How does a small protein grip a surface that is greasy in the middle and charged around the edges? The target here, the iron-sulfur cluster co-chaperone HscB C-terminal domain-containing protein from Chitinophaga, poses that problem with a largely helical site where methionines and phenylalanines lie among arginines and glutamates. All structures and binding effects below are computed, and none is measured.

Target sequence: MHFSKIRIVAMNYFELFDIPVSVEVQEGLLQQRYLGLPGTEENRAAYETLADPQKLLAYVLELKGVLRPGEKMQLPHMFMMEMMPLSERLFALEAAPEGEVRKFRQQMERMQARLWAEVQPIGELTPAKLEELKELHFKQKYLLRIMERLSTFASRDQVL

Starting design, a 90-residue minibinder: SKREENLAEFVEDIAEDSFNFLDNFEVTDEQAAYFKKRVPKLLKRVIKRIKDKKLLRRLKKTAKRLKKEAKSEYSKELFKEIEKYLDKLL

Here is the predicted structure of the unmutated complex.
Amino acid sequence: MHFSKIRIVAMNYFELFDIPVSVEVQEGLLQQRYLGLPGTEENRAAYETLADPQKLLAYVLELKGVLRPGEKMQLPHMFMMEMMPLSERLFALEAAPEGEVRKFRQQMERMQARLWAEVQPIGELTPAKLEELKELHFKQKYLLRIMERLSTFASRDQVL
Amino acid sequence: SKREENLAEFVEDIAEDSFNFLDNFEVTDEQAAYFKKRVPKLLKRVIKRIKDKKLLRRLKKTAKRLKKEAKSEYSKELFKEIEKYLDKLL
């Protein structure tokens, strides 16, 4: 397999920092290992990838061969139905007071936390668990898209 | 403008989401009603805020593509309606 041959030649980020492959990384240990390495742009980029829970998840899924770079987001039917009304509310927030924007953001953050809770315990990264984590990845990517749009819309209300 | 570009991208996001939902799943009567009534209403409200003709033409091209690619009757109807609305603005 193509990834197997690449791994023989190249060190992945977990090997670089000498930590176990995981979708949950101890920030203190990761930072300690990073500070023990030369301050190159490459080492900083690797650190930033493993330190960000969303980038970490994507990196693990790509490393395990279940997610291709740029793969189109695929979401469960019921999740999409839950999300569509939020798009109506998101547009209404363009002109909303900061309190309403903050309340919506808190709702999105609670949804992100719930999605992480639903895949617990992580345990061993079996094929079944990796598919569950891949679905999580796409759901969180969708929520991040909503939050990005929120930031774009809300910041314009406070100009002038 | 950047604001209108953001609005156009939002329309494209909703259009692609609607397409994926309608073409990949069997929908209930309630779900079909949502896409027949609420989604076009939302999209038209957002599109109405866009004055840049270049952006409106881009959205029309997207609606035409999604209508052509659609397998679901609901998808075809949705994007036919959006294309018709964009024609009125152009």

The binder meets the site mainly through its first two helices. Each mutant carries one substitution in the binder and is compared with the running best, initially the starting design.

Problem: Ile14, in the binder's first helix, rests against target Ser87. Can I order I14T without worrying about losing binding?

Solution: No, binding is predicted to drop. Thr14 makes no lasting contact with the target, probably because the smaller, more polar side chain fills the space poorly.

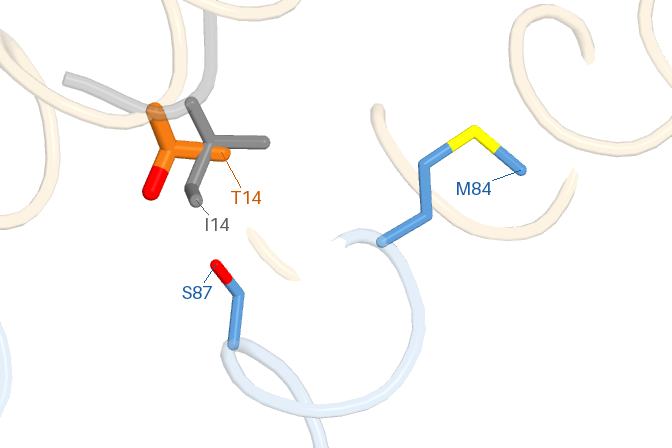
I14T beside target Met84 and Ser87, with the old side chain gray, the new one orange and target residues blue. These views use one predicted model apiece and draw its polar contacts as dashes; the discussion ignores those that don't recur across predictions.

Problem: Binder Phe10, also in the first helix, nestles among target Ser87, Leu90, Phe91 and Phe153. What is the expected affinity change for F10H?

Solution: A large predicted decrease. The mutant cannot be placed reliably on the target. Histidine keeps a ring, but its polar nitrogens likely suit this oily patch badly.

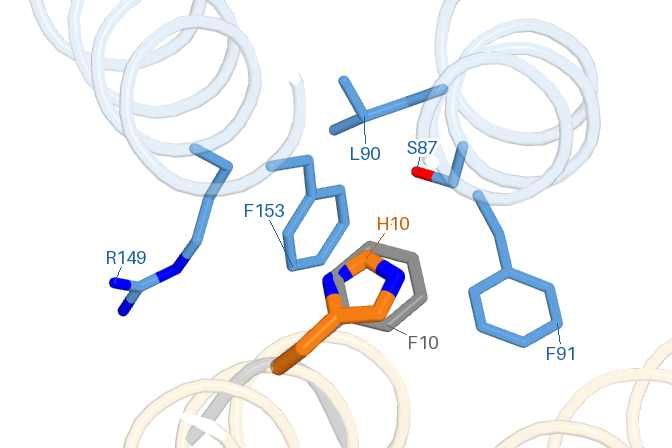
F10H laid onto the earlier design's pose, near target Leu90, Phe91 and Phe153.

Problem: F10L puts leucine at that same patch. Frankly, is it bad news for binding?

Solution: No, the prediction is neutral, so Phe10 stays. Leu10 keeps target Phe91 and Phe153 while giving up Ser87 and Leu90. Together with the histidine result, this suggests that hydrophobic character matters more here than a ring.

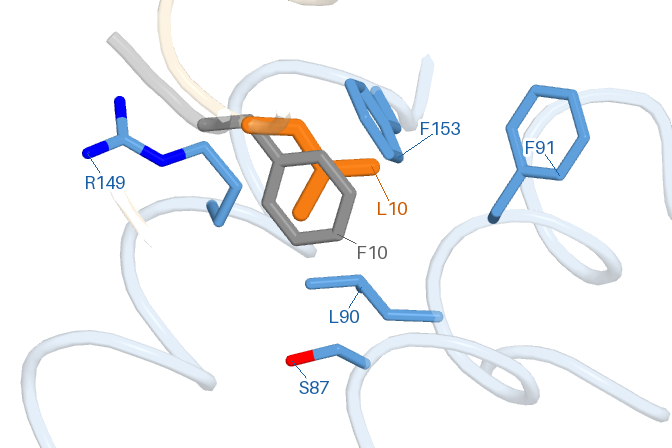
F10L with target Ser87, Leu90, Phe91 and Phe153.

Problem: Phe35, in the binder's second helix, lies against target Met84. Is binding impaired by F35Q?

Solution: Yes, the modelled binding is impaired. Gln35 finds no consistent partner, although binder Val39 now meets Met84. A polar amide is probably a poor replacement for a ring against methionine.

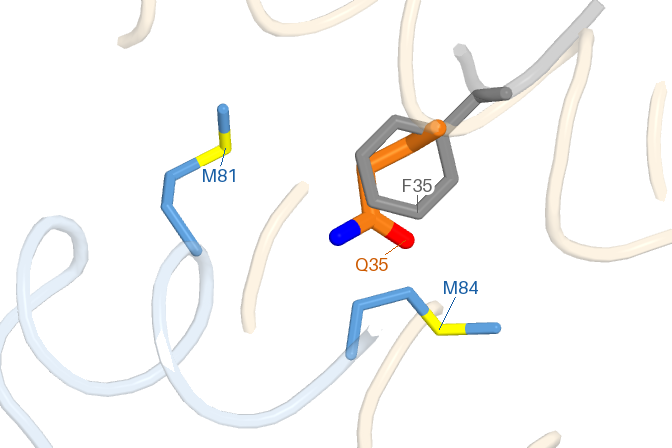
F35Q near target Met81 and Met84.

Problem: Binder Asp17, in the first helix, touches target Met80 and Tyr142, hydrogen-bonds to that tyrosine and forms a salt bridge with target Arg145. Can I order D17N without risking binding?

Solution: No, predicted binding falls sharply. The binder shifts, and Asn17 ends up against target Leu75, away from its former partners. Because the size hardly changes, the lost negative charge is the likely cause.

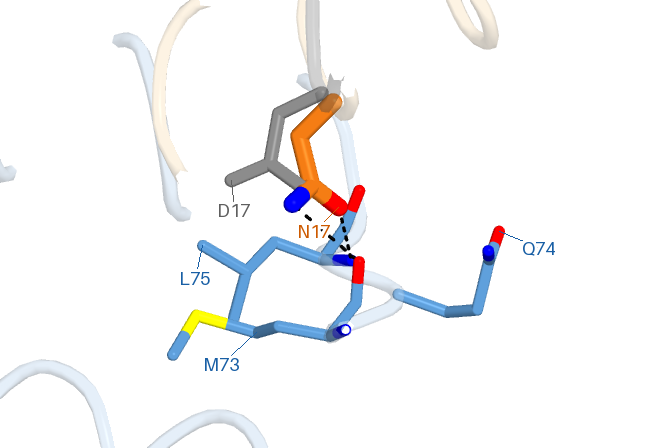
D17N with the old binder laid onto the new pose, near target Met73, Gln74 and Leu75.

Problem: Phe25, in the loop after the binder's first helix, contacts target His77. What affinity change is expected for F25Y?

Solution: None to speak of is predicted, and Phe25 stays. Tyr25 touches target Leu75, Pro76 and His77 and hydrogen-bonds to the Leu75 backbone. That bond may only repay the cost of taking its partners out of water.

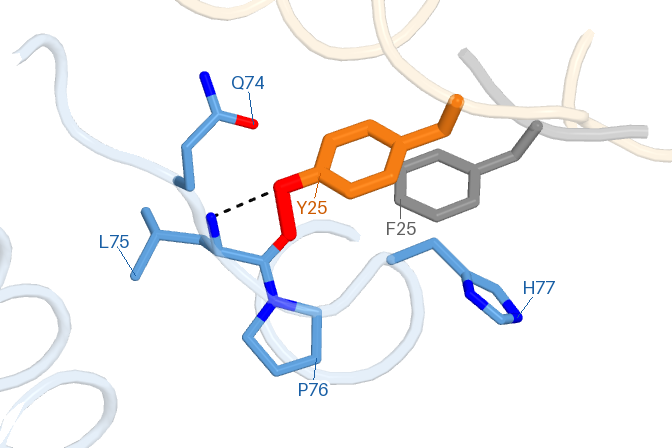
F25Y beside target Leu75, Pro76 and His77.

Problem: Val39, in the binder's second helix, only grazes target Met84. Is V39S bad news for binding?

Solution: No, good news: predicted binding rises, and this mutant becomes the running best. Ser39 also only grazes Met84, so its own contacts do not explain the gain. Elsewhere, binder Asn24 and Val27 replace Phe25 against target His77, and binder Tyr34 trades hydrogen bonds with target Glu88 and the Met84 backbone for one with the Met81 backbone. A smaller side chain may let the binder settle differently.

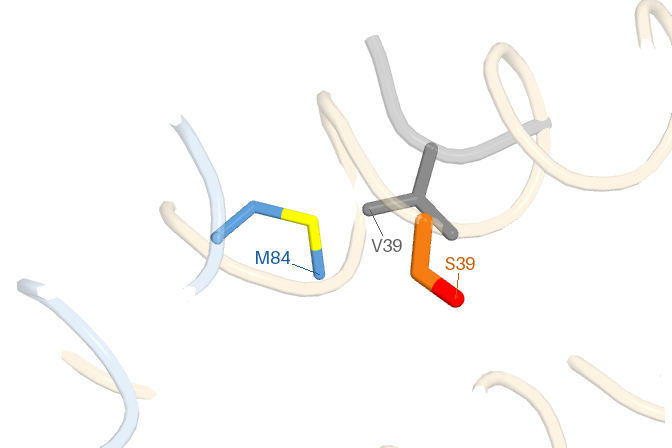
V39S near target Met84.

Problem: In the running best, binder Phe35 touches target Met80, Met81 and Met84. Does F35W impair binding?

Solution: Not at all; predicted binding is enhanced, and the running best now carries V39S and F35W. Trp35 contacts Met80 and Met84 but not Met81, so it gains no new partner. Its broader ring may fit the flexible methionines better, consistent with glutamine faring poorly here.

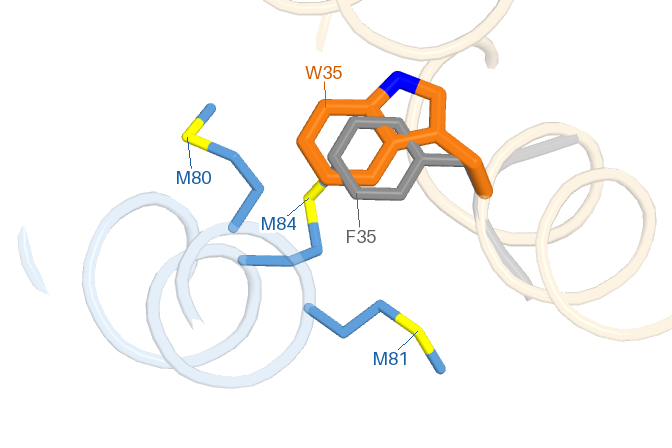
F35W with target Met80, Met81 and Met84.

Problem: Leu7, early in the binder's first helix, leans on target Phe153. Can I order L7F without losing binding?

Solution: Yes, binding is expected to hold steady, and Leu7 stays. Phe7 also reaches target Phe91 and Glu94, while binder Asn6 loses target Thr152. The gains and the loss may cancel.

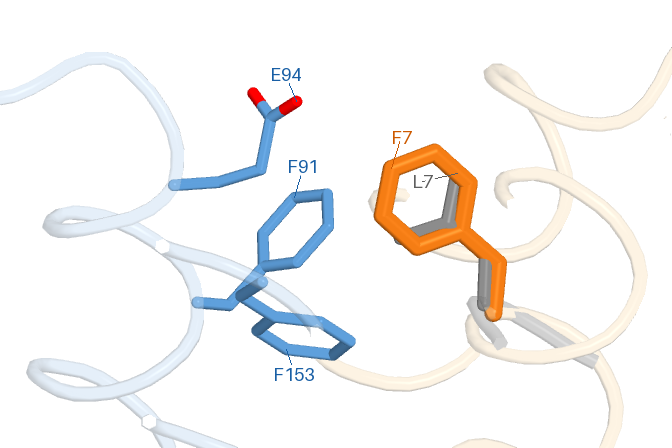
L7F among target Phe91, Glu94 and Phe153.

Problem: Binder Phe10 now touches target Arg149 as well as Ser87, Leu90, Phe91 and Phe153. What is the expected affinity change for F10H in this background?

Solution: Again a large predicted decrease, with no trustworthy placement of the binder. The improvements in the second helix apparently cannot make up for a polar ring here.

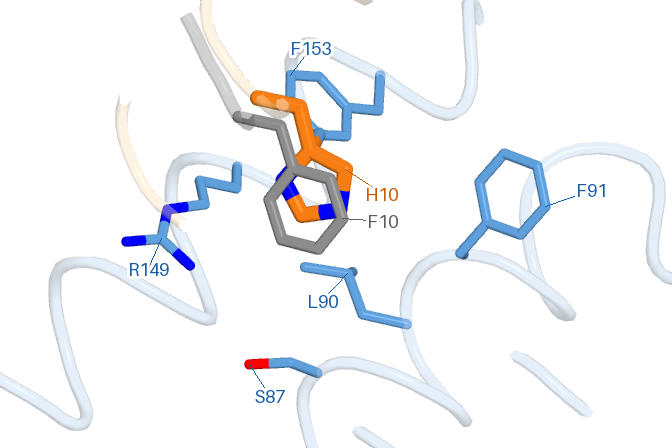
F10H with target Ser87, Leu90, Phe91, Arg149 and Phe153.

Problem: Asn20, late in the binder's first helix, just brushes target Lys72. Does N20Q spell trouble for binding?

Solution: No, the computed effect is neutral, and Asn20 stays. The longer Gln20 touches target Met80 and hydrogen-bonds to the target's Met73 backbone. Such contacts at the rim probably compete with water and add little.

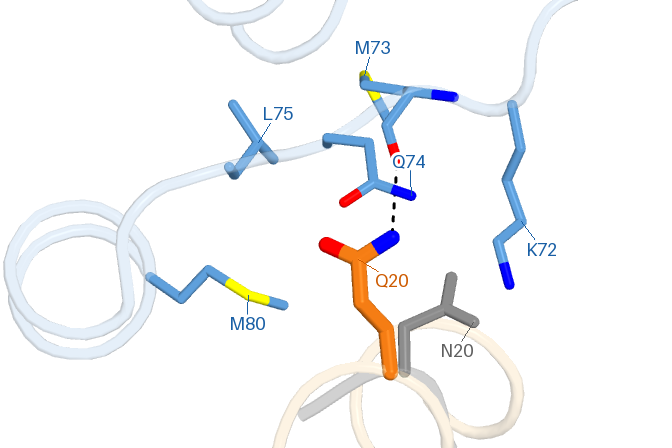
N20Q near target Lys72, Met73 and Met80.

Problem: Arg45, in the binder's second helix, lies across target Phe91. Is binding impaired by R45K?

Solution: No, it is preserved in the prediction, and Arg45 stays. Lys45 keeps the charge but hardly reaches Phe91. That contact may be dispensable because binder Leu42, Val46 and Arg49 also cover the ring.

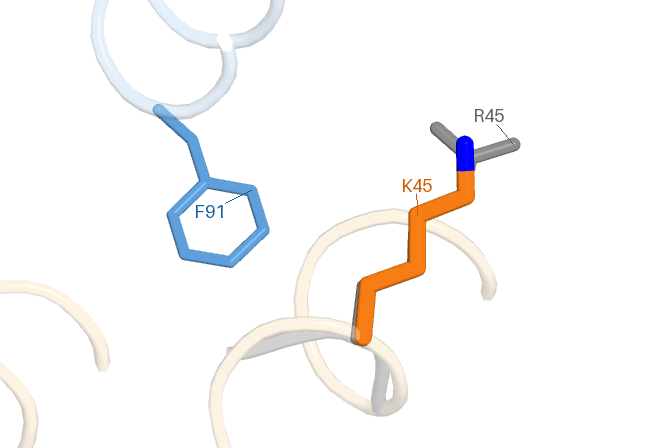
R45K beside target Phe91.

Problem: Ala70, in a binder loop, has no regular contact with the target. Can I order A70G without worrying about binding?

Solution: Yes, predicted binding holds steady, and Ala70 stays. Gly70 is equally out of reach, and the loop seems to tolerate the extra flexibility.

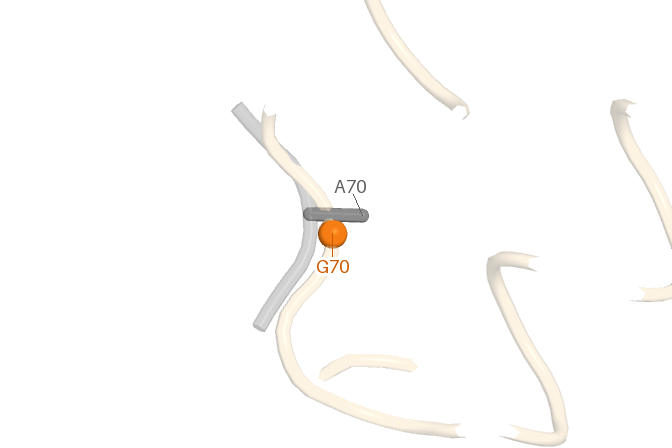
A70G, with no target residue close enough to be drawn.

Problem: Val27, in the loop between the binder's first two helices, touches target His77. What affinity change is expected for V27A?

Solution: Essentially none is predicted, so Val27 stays. Ala27 still meets His77, which suggests that a methyl group is enough here.

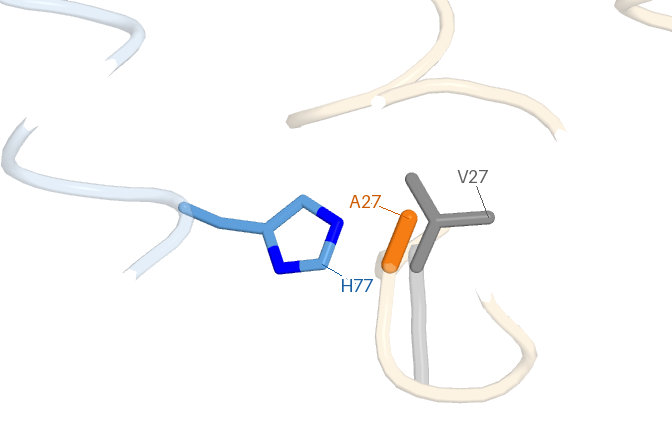
V27A beside target His77.

Problem: Binder Asn24, in the same loop, also rests on target His77. Is N24D bad news for binding?

Solution: Yes, predicted binding suffers badly, and no dependable bound arrangement emerges. The contacts do not reveal why. The added charge may be costly to shield from water, or may disturb a binder loop that already holds Asp23 and Glu26.

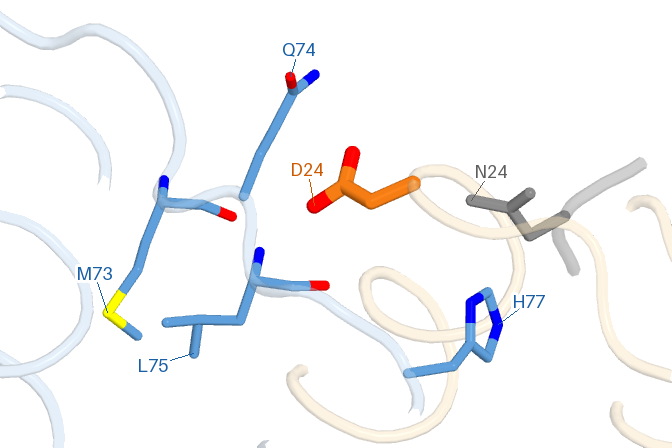
N24D laid onto the earlier design's pose, near target Gln74, Leu75 and His77.

Problem: Binder Ser39 sits at the fringe of target Met84. Does S39Y impair binding?

Solution: Yes, the predicted impairment is severe. Tyr39 makes fuller contact with Met84, but binder Tyr34 loses its hydrogen bond to the target's Met81 backbone. With serine ahead of both valine and tyrosine, the likely lesson is that bulk here hinders the fit.

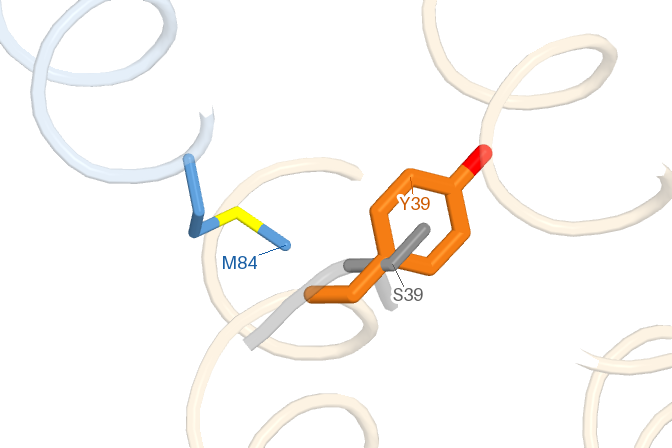
S39Y next to target Met84.

Problem: Phe21, at the end of the binder's first helix, contacts target His77, Met80 and Met81, and its backbone hydrogen-bonds to His77. Can I order F21I without risking binding?

Solution: No, binding is expected to drop. Ile21 keeps touching His77 and Met80 but loses Met81 and the hydrogen bond, while binder Asn20 and Asn24 form new bonds to target Gln74. The shorter, branched side chain probably cannot span the surface as the ring does.

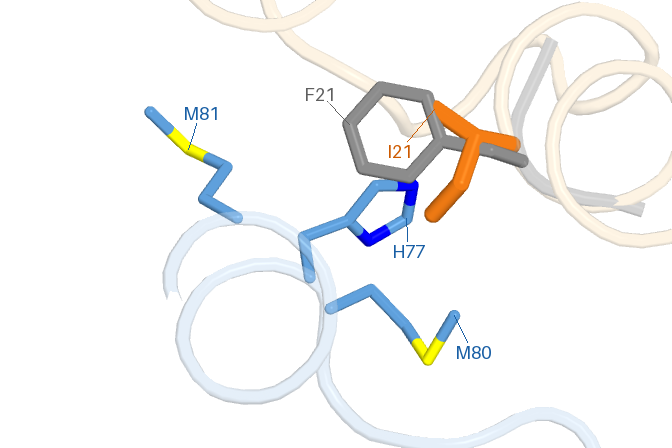
F21I with target His77, Met80 and Met81.

The overall best design carries V39S and F35W. It is predicted to bind far better than the starting design, and its interface is modelled with confidence.

Final sequence: SKREENLAEFVEDIAEDSFNFLDNFEVTDEQAAYWKKRSPKLLKRVIKRIKDKKLLRRLKKTAKRLKKEAKSEYSKELFKEIEKYLDKLL

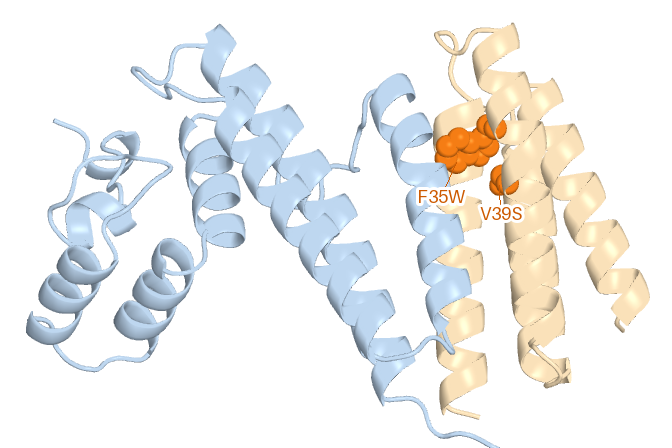
The final complex, with the target pale blue, the binder pale orange and the side chains that differ from the start as orange spheres.

For this target, the predictions favor hydrophobic cover on two patches, with charge pairing alongside. Against target Phe91 and Phe153, binder position 10 needs a nonpolar side chain, either phenylalanine or leucine. Against target Met80, Met81 and Met84, large rings fare best: phenylalanine at binder position 21 and tryptophan at 35. Binder position 14 prefers isoleucine to threonine, and position 39 does best with a small serine.

The predictions also favor keeping binder Asp17, which pairs with target Arg145 and Tyr142. Other salt bridges join binder Glu9 and Asp13 to target Arg149, binder Arg38 to target Glu88, and binder Arg3 and Arg49 to target Glu94, though no mutant tests them directly. Binder positions 7, 20, 25, 27, 45 and 70 tolerate the substitutions tried without gaining from them. The changes to avoid, by these predictions, are polar side chains at binder positions 10, 14 and 35, loss of the charge at 17, isoleucine at 21, aspartate at 24 and bulk at 39.